Biochemist: The target is the DNA-binding protein HU from Sphingomonadales: MNKQELIATVADSSGLARGDAVKAVDAVFESITAALKKGDEVRLVGFGTFSVSKRKASTGRNPRTGEPMTIKASSQPKFKPGKLLKDSVN

The starting design is an antibody Fv: VH: EVQLVQSGAEVKKPGSSVKVSCKASGGSFRSYGISWVRQAPGQGLEWMGAIYPLFKGANYAQKFQGRVTITADESTSTAYMELSSLRSEDTAVYYCARNELFSFRIDYWGQGTLVTVSS VL: NFMLTQPHSVSESPGKTVTISCTRSSGSIGDFGVQWYQQRPGSAPTTVIYENNKRSSGVPDRFSGSIDSSSNSASLTISGLKTEDEADYYCQSLEFDEEIFIFGGGTKLTVL

This is the structural model for those sequences.
């Protein structure tokens, strides 16, 4: 399922006009992205939790050359599924 | 205004089953979960399980797993709780309660349905 | 799973302040919201506090909720007690991983 198919499903199931469904779907992803940028979690009990995990800067070795290299600090978005969602696929 | 209206009181014999209904009005039925909570005479509140139409699924407290079935009919905005293999300890008032999807917060309660299990 | 422990009963005089405690046995109290319900005799419960400290619509501001992380407890505080506040009070929280509701055992409030 791609974005256009998702929008069509949302429009059909909600009774919204397609243009309004586009705006609603875009707003959902924009809102989740904005919350994660602030370092907040998005907790949707039953569905899952969007969060950010942080990797600290560290020093490692290039496995091909053996030379020291810096592993940059990074933030990684993640999703942990809720029980109801996991049960629904089993 | 949101209202949850439950079916009337029932008297049952041990070993039988009971099915209690809960009709929701004044809101979008599939946007919420319906929880079932019971209260034995003189006792506290005990959560039994809930149905979530969005997930087309139900979640049950371990104590009731295998004896309780919670269903919903979106066309009539009605949830049902069926408890099987009834015992005298199942004598209680059974409440339905609406919980907000994705937070599970209860915001409205039904009036309660007394189920009496006696020989 | 965790337990929520409440005193069995509390009493206080009209016009005074009462606090009802709710202690969680494991995991942090308040992380997933503590709700408080009022049940008057012969009636269905009603939600008075949600998300630790938010009052439901129509609930007087003399009702308040709070969290104490050091004792791992929630509290319902009722100031300016009235005889109409005589009821059973239940705390409730979510067991997040199993997505089940856990209720406290309830507290009978008597207004003398």
């Amino acid at each position: 399922m791609n974005k256009q198919e998702l929008i069509a499903t949302v429009a059909d199931s909600s009774g919204l006009a397609r243009g309004d469904a586009v705006k609603a779907v875009d707003a959902v992803f924009e809102s989740i992205t904005a919350a994660l940028k602030k370092g907040d979690e998005v907790r949707l009990v039953g569905f899952g939790t969007f969060s950010v995990s942080k990797r600290k800067a560290s020093t490692g070795r290039n496995p091909r050359t053996g030379e020291p290299m810096t592993i940059k600090a990074s933030s990684q978005p993640k999703f942990k599924p809720g029980k109801l969602l996991k049960d629904s696929v089993n | 205004e949101v209202q949850l209206v439950q079916s009337g009181a029932e008297v049952k014999k041990p070993g039988s089953s009971v099915k209690v209904s809960c009709k929701a009005s004044g809101g979008s039925f599939r946007s919420y979960g319906i929880s079932w909570v019971r209260q034995a005479p003189g006792q506290g509140l005990e959560w039994m399980g809930a149905i979530y139409p969005l997930f087309k699924g139900a979640n049950y407290a371990q104590k009731f797993q295998g004896r309780v079935t919670i269903t919903a009919d979106e066309s009539t905005s009605t949830a049902y709780m069926e408890l099987s293999s009834l015992r005298s300890e199942d004598t209680a008032v059974y409440y339905c309660a609406r919980n907000e999807l994705f937070s599970f917060r209860i915001d409205y309660w039904g009036q309660g349905t007394l189920v009496t299990v006696s020989s | 799973n965790f337990m929520l422990t409440q005193p069995h009963s509390v009493s206080e005089s009209p016009g005074k302040t009462v606090t009802i405690s709710c202690t969680r046995s494991s995991g942090s109290i308040g992380d997933f919201g503590v709700q408080w319900y009022q049940q008057r005799p012969g009636s269905a419960p009603t939600t008075v506090i949600y998300e630790n400290n938010k009052r439901s619509s129509g609930v007087p501001d003399r009702f308040s909720g709070s969290i104490d992380s050091s004792s791992n407890s929630a509290s319902l505080t009722i100031s300016g007690l009235k005889t109409e506040d005589e009821a059973d009070y239940y705390c409730q929280s979510l067991e997040f991983d199993e997505e089940i509701f856990i209720f406290g055992g309830g507290t009978k409030l008597t207004v003398l």

How does it sit on HU?

Structural biologist: All the structures and binding changes here are computed from modelled interfaces, not measured. Binder residues carry HC or LC, for heavy or light chain, and are numbered sequentially along each chain.

HC Phe55 in CDR-H2 lies against target Gly46, Phe47, Leu84 and Leu85, and HC Tyr52 also meets that Leu84. In CDR-H3, HC Phe102 and HC Phe104 cover the target stretch from Leu44 to Phe47, while LC Leu94 rests on target Val45. Around this hydrophobic patch, LC Asp31 and LC Phe32 meet target Arg43, HC Asn59 hydrogen-bonds to target Lys83, and LC Glu99 to the target backbone. This design is our first template, meaning the best so far, against which each step is judged.

Biochemist: The first step changes LC glutamate 98 to aspartate in CDR-L3. The glutamate only grazes target Lys83. What happens?

Structural biologist: Predicted binding is about the same, so the template stays. The shorter acid also grazes that lysine, suggesting that its reach matters little. HC Phe55 loses contact with target Gly46 at no evident cost.

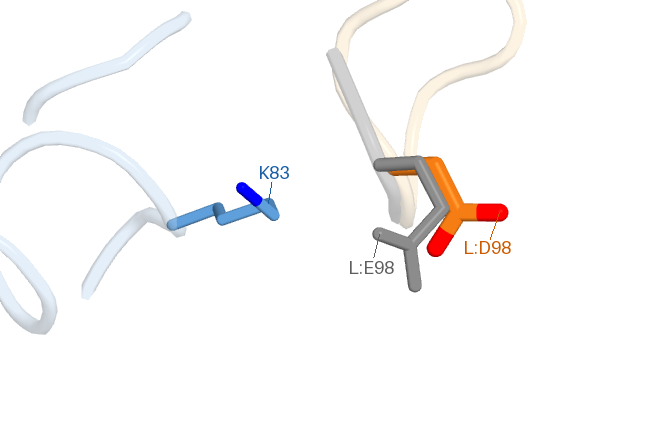
LC glutamate 98 to aspartate beside target Lys83, with the old side chain gray, the new one orange and the target blue. Throughout, dashed lines are the polar contacts of just the one model drawn; the text follows the consensus of the predictions, so the two can differ.

Biochemist: What about HC phenylalanine 104 to methionine? The ring lies on target Val45 and Gly46.

Structural biologist: The modelled interface holds level, and the edit is not kept. Methionine retains only the contact with target Val45, so a flexible hydrophobic side chain seems an adequate substitute.

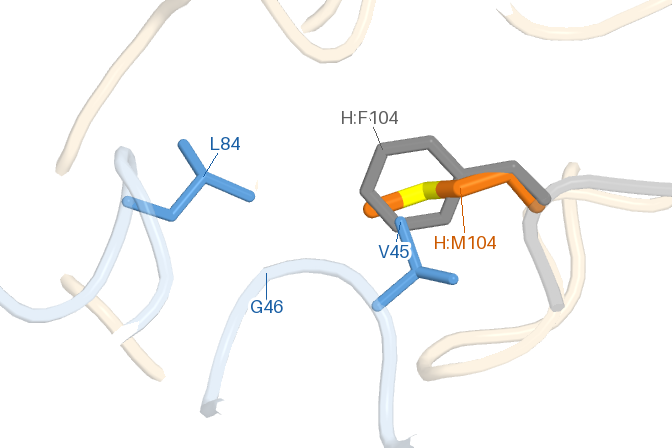
HC phenylalanine 104 to methionine, with target Val45, Gly46 and Leu84.

Biochemist: Next come HC alanine 58 to lysine and LC aspartate 97 to leucine. The alanine brushes target Leu84, and the aspartate target Lys80 and Lys83.

Structural biologist: The pair is expected to make little difference, and the template stands. Both new residues make the same glancing contacts, probably too marginal for the altered charges to count.

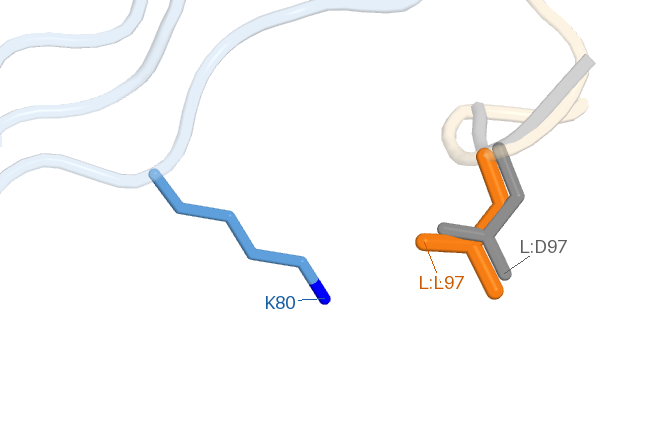
LC aspartate 97 to leucine, near target Lys80.

Biochemist: Suppose we change HC alanine 58 to isoleucine, beside target Leu84, and LC leucine 94 to phenylalanine, where CDR-L3 rests on target Val45.

Structural biologist: That is expected to be a weaker binder, so both edits are dropped. It has no reliably modelled pose from which to read contacts. The ring might crowd the interface, but either edit could be responsible.

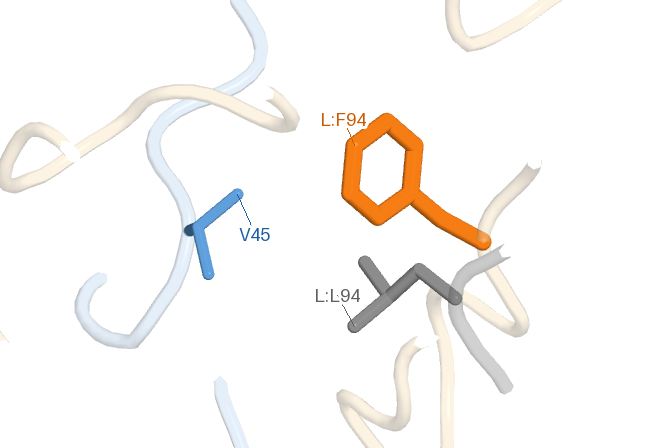
LC leucine 94 to phenylalanine, with target Val45.

Biochemist: And LC leucine 94 to phenylalanine with LC glutamate 98 to arginine? The old residues touch target Val45 and, faintly, Lys83.

Structural biologist: This pair is predicted to destabilize the complex and is set aside. Again the binder cannot be placed with confidence. Suspicion falls on the phenylalanine shared by both steps, although it is never tried alone.

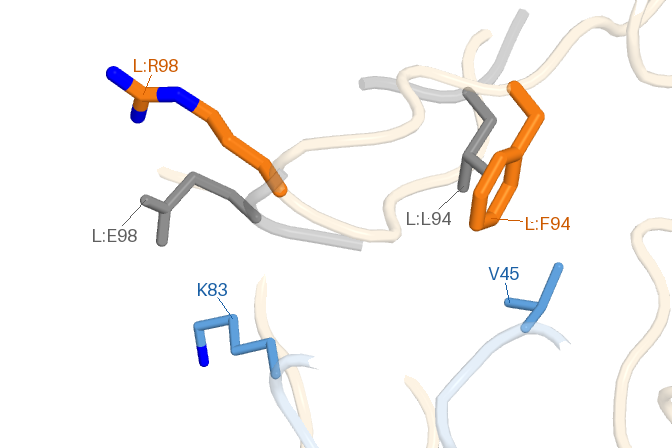
LC leucine 94 to phenylalanine and LC glutamate 98 to arginine, with target Val45 and Lys83.

Biochemist: Now LC glutamate 99 to leucine, also in CDR-L3. The glutamate hydrogen-bonds to the backbone of target Gly46, Lys83 and Leu84, and lies against target Gly82.

Structural biologist: The modelled interface deteriorates, so glutamate stays. Leucine contacts target Val45, Gly46 and Leu84, but its side chain cannot accept hydrogen bonds from backbone amides, which is the likely cost. HC Asn59 also loses its hydrogen bond to target Lys83, and a new salt bridge from LC Glu98 to that lysine does not compensate.

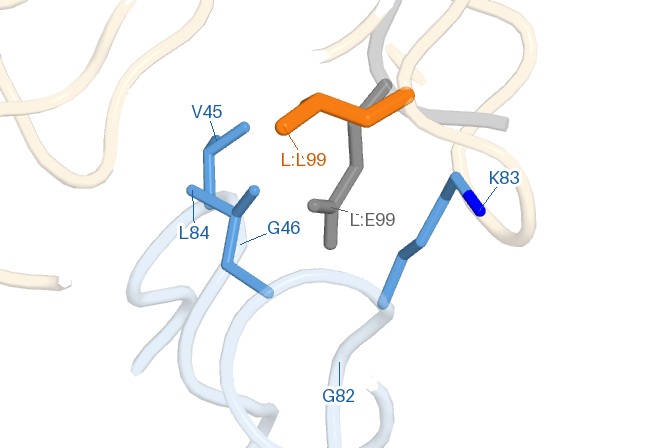
LC glutamate 99 to leucine, among target Val45, Gly46, Gly82, Lys83 and Leu84.

Biochemist: How about HC arginine 30 to histidine with HC phenylalanine 102 to tryptophan? The arginine, in CDR-H1, has no lasting contact. The phenylalanine sits on target Leu44 and Phe47, and its backbone hydrogen-bonds to that of target Val45.

Structural biologist: Expected binding hardly moves, and neither edit is kept. Histidine has no steady partner either. Tryptophan lies on target Gly46, Phe47 and Leu84 without the backbone bond. HC Phe55 trades target Gly46 and Phe47 for Ser88, and LC Phe96 gains target Arg43 and Leu44. Gains and losses may cancel in this shifted pose.

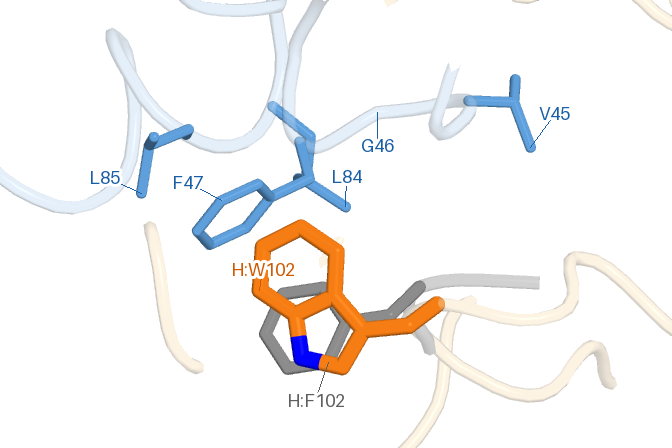
HC phenylalanine 102 to tryptophan, with the old binder laid onto the new pose, by target Val45, Gly46, Phe47, Leu84 and Leu85.

Biochemist: Take HC phenylalanine 55 to valine with HC phenylalanine 102 to leucine. Between them, those rings cover target Leu44, Gly46, Phe47, Leu84 and Leu85.

Structural biologist: Those edits are expected to hurt, and the template is unchanged. No dependable pose emerges. Smaller side chains plausibly leave the hydrophobic patch poorly covered, though I cannot divide the blame.

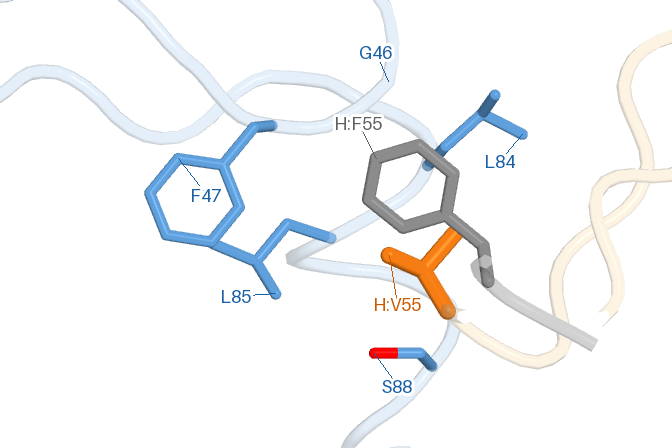
HC phenylalanine 55 to valine, with target Gly46, Phe47, Leu84, Leu85 and Ser88.

Biochemist: The next step pairs HC leucine 54 to phenylalanine with LC phenylalanine 32 to aspartate. The leucine has no regular contact, and the CDR-L1 ring leans on target Arg43.

Structural biologist: This is expected to be a stronger binder, and both edits enter the template. LC Asp32 forms a salt bridge with target Arg43, while HC Phe54 makes no steady contact. LC Phe96 also settles against that arginine, and HC Phe104 against target Leu84. Charge pairing is the likelier explanation, but no variant separates the two edits.

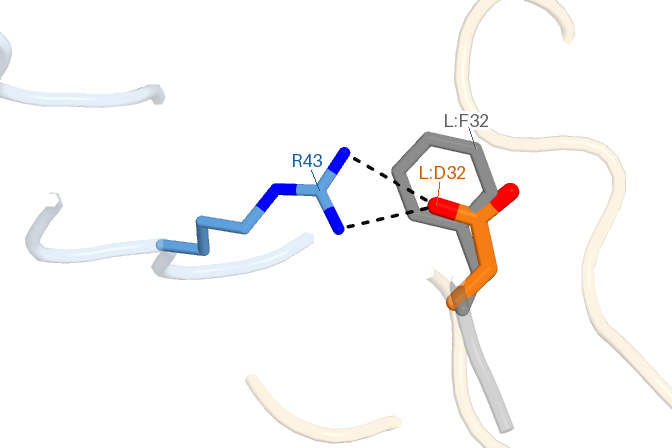
LC phenylalanine 32 to aspartate, beside target Arg43.

Biochemist: On that template, what does HC phenylalanine 102 to histidine do? The old residue still has target Leu44 and Phe47, plus the backbone bond to target Val45.

Structural biologist: It is predicted to destabilize the complex and is discarded. Histidine merely skims target Val45, and HC Phe55 loses target Phe47. A smaller, more polar ring probably suits this greasy surface poorly.

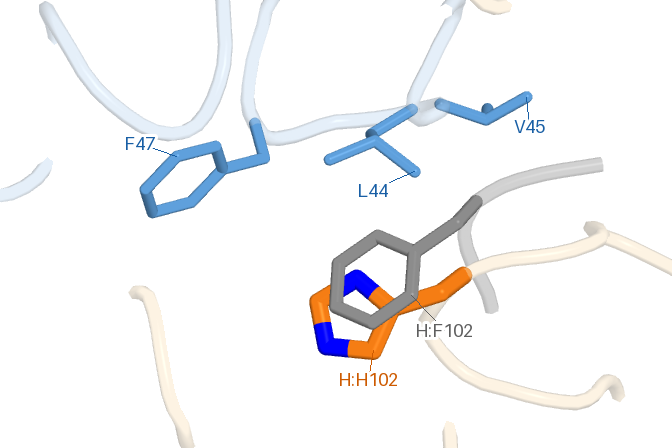
HC phenylalanine 102 to histidine, with target Leu44, Val45 and Phe47.

Biochemist: And HC phenylalanine 102 to isoleucine, starting from those same contacts?

Structural biologist: That is expected to be a far weaker binder, so phenylalanine remains. There is no trustworthy pose, but hydrophobicity alone appears insufficient. Since tryptophan is tolerated in its paired step, I infer a preference for a large aromatic face.

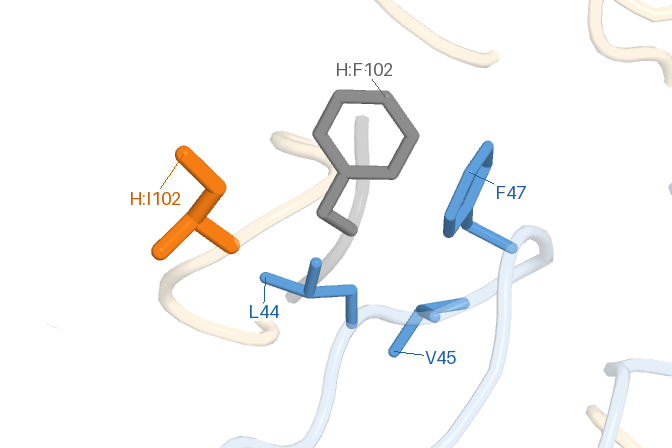
HC phenylalanine 102 to isoleucine, with target Leu44, Val45 and Phe47.

Biochemist: What of LC aspartate 97 to glutamate? In the current template, the aspartate forms a salt bridge with target Lys80.

Structural biologist: Predicted stability is much the same, and aspartate stays. Glutamate makes the same bridge, presumably because the flexible lysine accommodates either length.

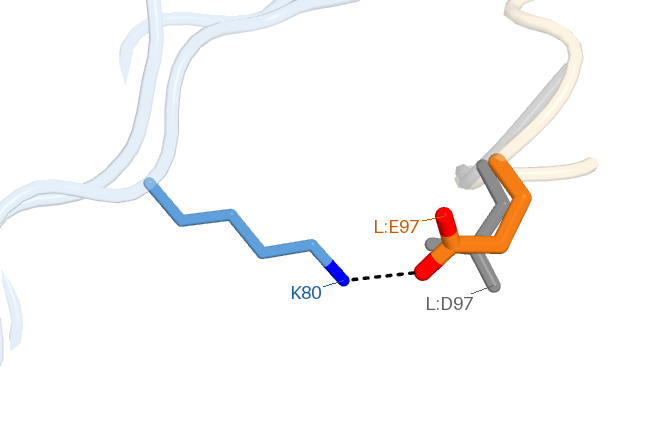
LC aspartate 97 to glutamate, beside target Lys80.

Biochemist: Then HC phenylalanine 55 to isoleucine with LC phenylalanine 96 to leucine. The first ring covers target Gly46, Phe47, Leu84 and Leu85, and the second target Arg43.

Structural biologist: The modelled interface deteriorates sharply, so both rings are retained. The pose is too uncertain to describe. Both steps that shrink HC Phe55 fare badly, which suggests its broad ring matters, but each also removes another phenylalanine.

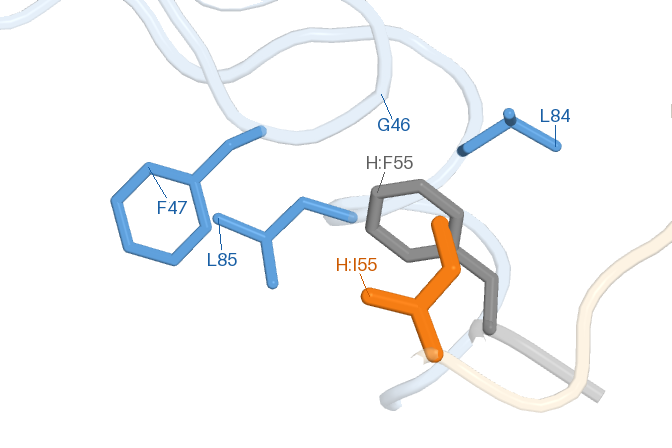
HC phenylalanine 55 to isoleucine, with target Gly46, Phe47, Leu84 and Leu85.

Biochemist: How does LC leucine 94 to threonine fare, where the leucine rests on target Val45?

Structural biologist: It is expected to hurt and is not adopted. Threonine scarcely reaches that valine, and the backbone hydrogen bond between LC Asp31 and target Arg43 disappears. LC Phe96 and LC Glu99 gain some packing, but a polar, branched side chain may fit this spot awkwardly.

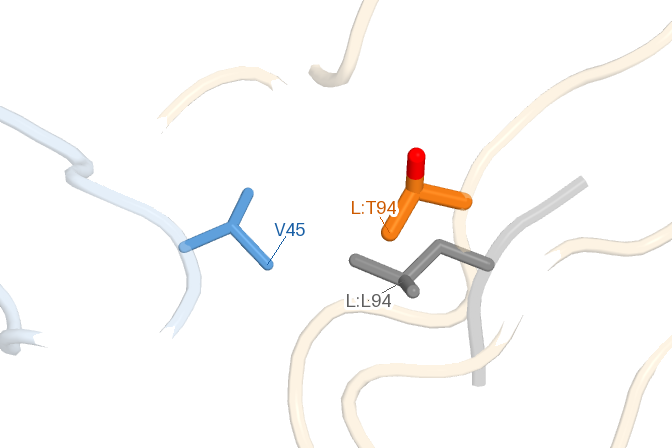
LC leucine 94 to threonine, with target Val45.

Biochemist: Consider HC alanine 58 to threonine with LC aspartate 97 to glutamate. The alanine now has no consistent contact, and the aspartate pairs with target Lys80.

Structural biologist: The combination is predicted to be neutral, leaving the template as it is. Threonine just brushes target Leu84 and glutamate preserves the salt bridge, so little changes chemically at the interface.

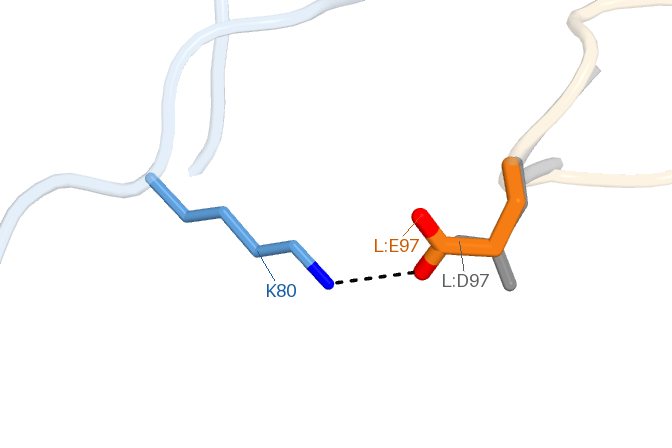
LC aspartate 97 to glutamate, with target Lys80.

Biochemist: What about LC glutamate 99 to serine? The glutamate still bonds to the backbone of target Gly46, Lys83 and Leu84.

Structural biologist: A weaker binder is expected, and the edit is dropped. Serine makes only faint contact with those residues and target Val45. It can hydrogen-bond but is probably too short. Together with the leucine result, this suggests that the site needs both reach and a hydrogen-bond acceptor.

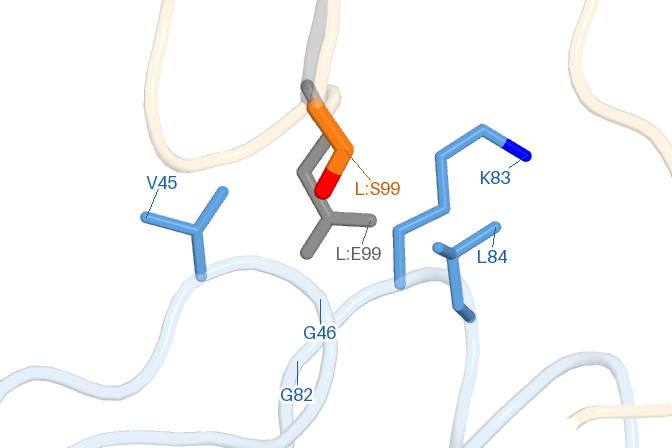
LC glutamate 99 to serine, among target Val45, Gly46, Gly82, Lys83 and Leu84.

Biochemist: And LC leucine 94 to glycine, again at the contact with target Val45?

Structural biologist: That is predicted to stabilize the complex, and it becomes the template. Glycine has no steady contact itself, but LC Phe96 gains target Leu44, and LC Glu99 gains packing on target Val45 and Gly46 while losing its hydrogen bond to the latter. HC Phe104 lets go of target Leu84, and LC Asp31 of target Arg43.

Removing the side chain may give CDR-L3 room or flexibility that leucine, threonine and phenylalanine deny it. Threonine brings similar shifts with the opposite outcome, though, so the contacts alone do not explain this.

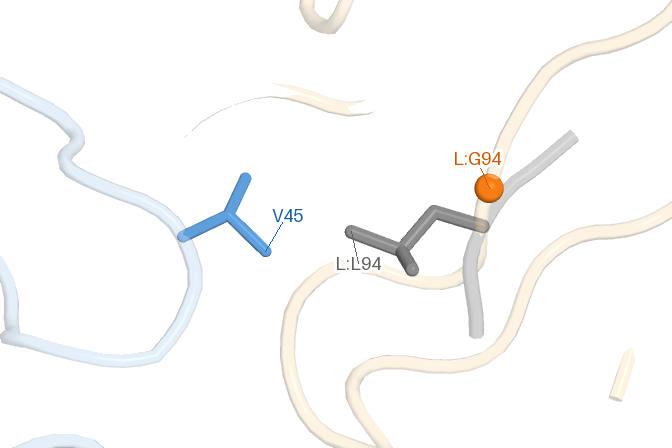
LC leucine 94 to glycine, with target Val45.

Biochemist: What follows from LC aspartate 31 to serine? The aspartate now lacks a regular target partner.

Structural biologist: The modelled interface is essentially unchanged, and the template stays. Serine finds no partner either, which probably explains the indifference.

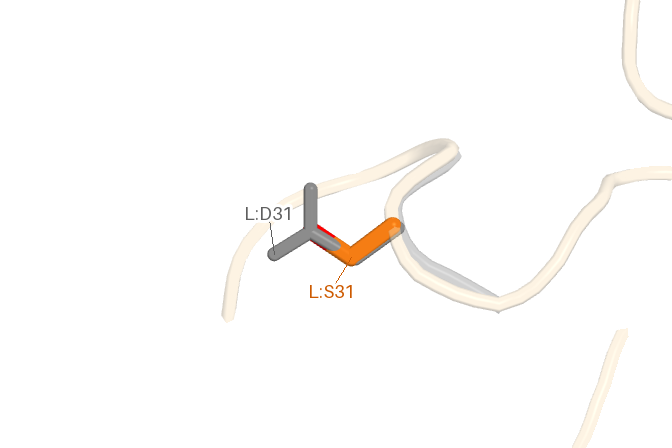
LC aspartate 31 to serine, with no target residue close enough to draw.

Biochemist: Which design comes out best overall?

Structural biologist: The one combining HC leucine 54 to phenylalanine, LC phenylalanine 32 to aspartate and LC leucine 94 to glycine: VH: EVQLVQSGAEVKKPGSSVKVSCKASGGSFRSYGISWVRQAPGQGLEWMGAIYPFFKGANYAQKFQGRVTITADESTSTAYMELSSLRSEDTAVYYCARNELFSFRIDYWGQGTLVTVSS VL: NFMLTQPHSVSESPGKTVTISCTRSSGSIGDDGVQWYQQRPGSAPTTVIYENNKRSSGVPDRFSGSIDSSSNSASLTISGLKTEDEADYYCQSGEFDEEIFIFGGGTKLTVL

It is expected to be a far stronger binder than the starting design, and its interface is predicted with moderate confidence.

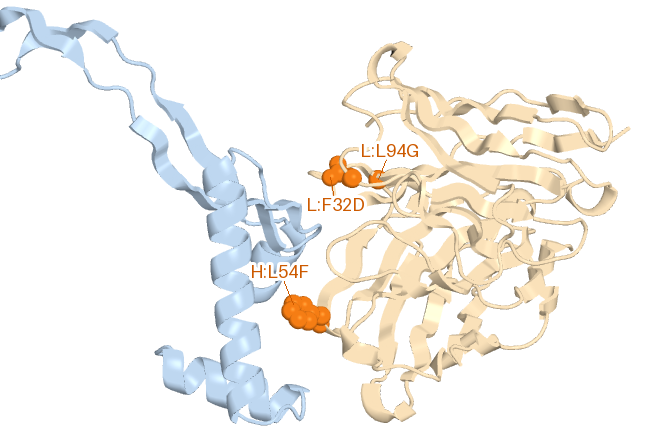
The whole final complex, with the target pale blue, the binder pale orange and side chains that differ from the start as orange spheres.

Biochemist: So what does this target want from a binder?

Structural biologist: The predictions favor large aromatic side chains on its hydrophobic patch. HC Phe102 covers target Leu44 and Phe47 while bonding to the backbone of target Val45. HC Phe55 covers target Gly46, Phe47, Leu84 and Leu85, although its importance is inferred from paired edits. HC Tyr52, HC Phe104 and LC Phe96 complete the packing.

They also favor well-placed acids: LC Glu99 reaching the backbone of target Lys83 and Leu84, and probably LC Asp32 opposite target Arg43. At LC position 94, glycine does best of the residues tried.

They argue against histidine or aliphatic residues at HC position 102, leucine or serine at LC position 99, threonine and probably phenylalanine at LC position 94, and probably any small aliphatic replacement for HC Phe55. Conservative edits at the rim, at LC positions 31, 97 and 98, are expected to change little.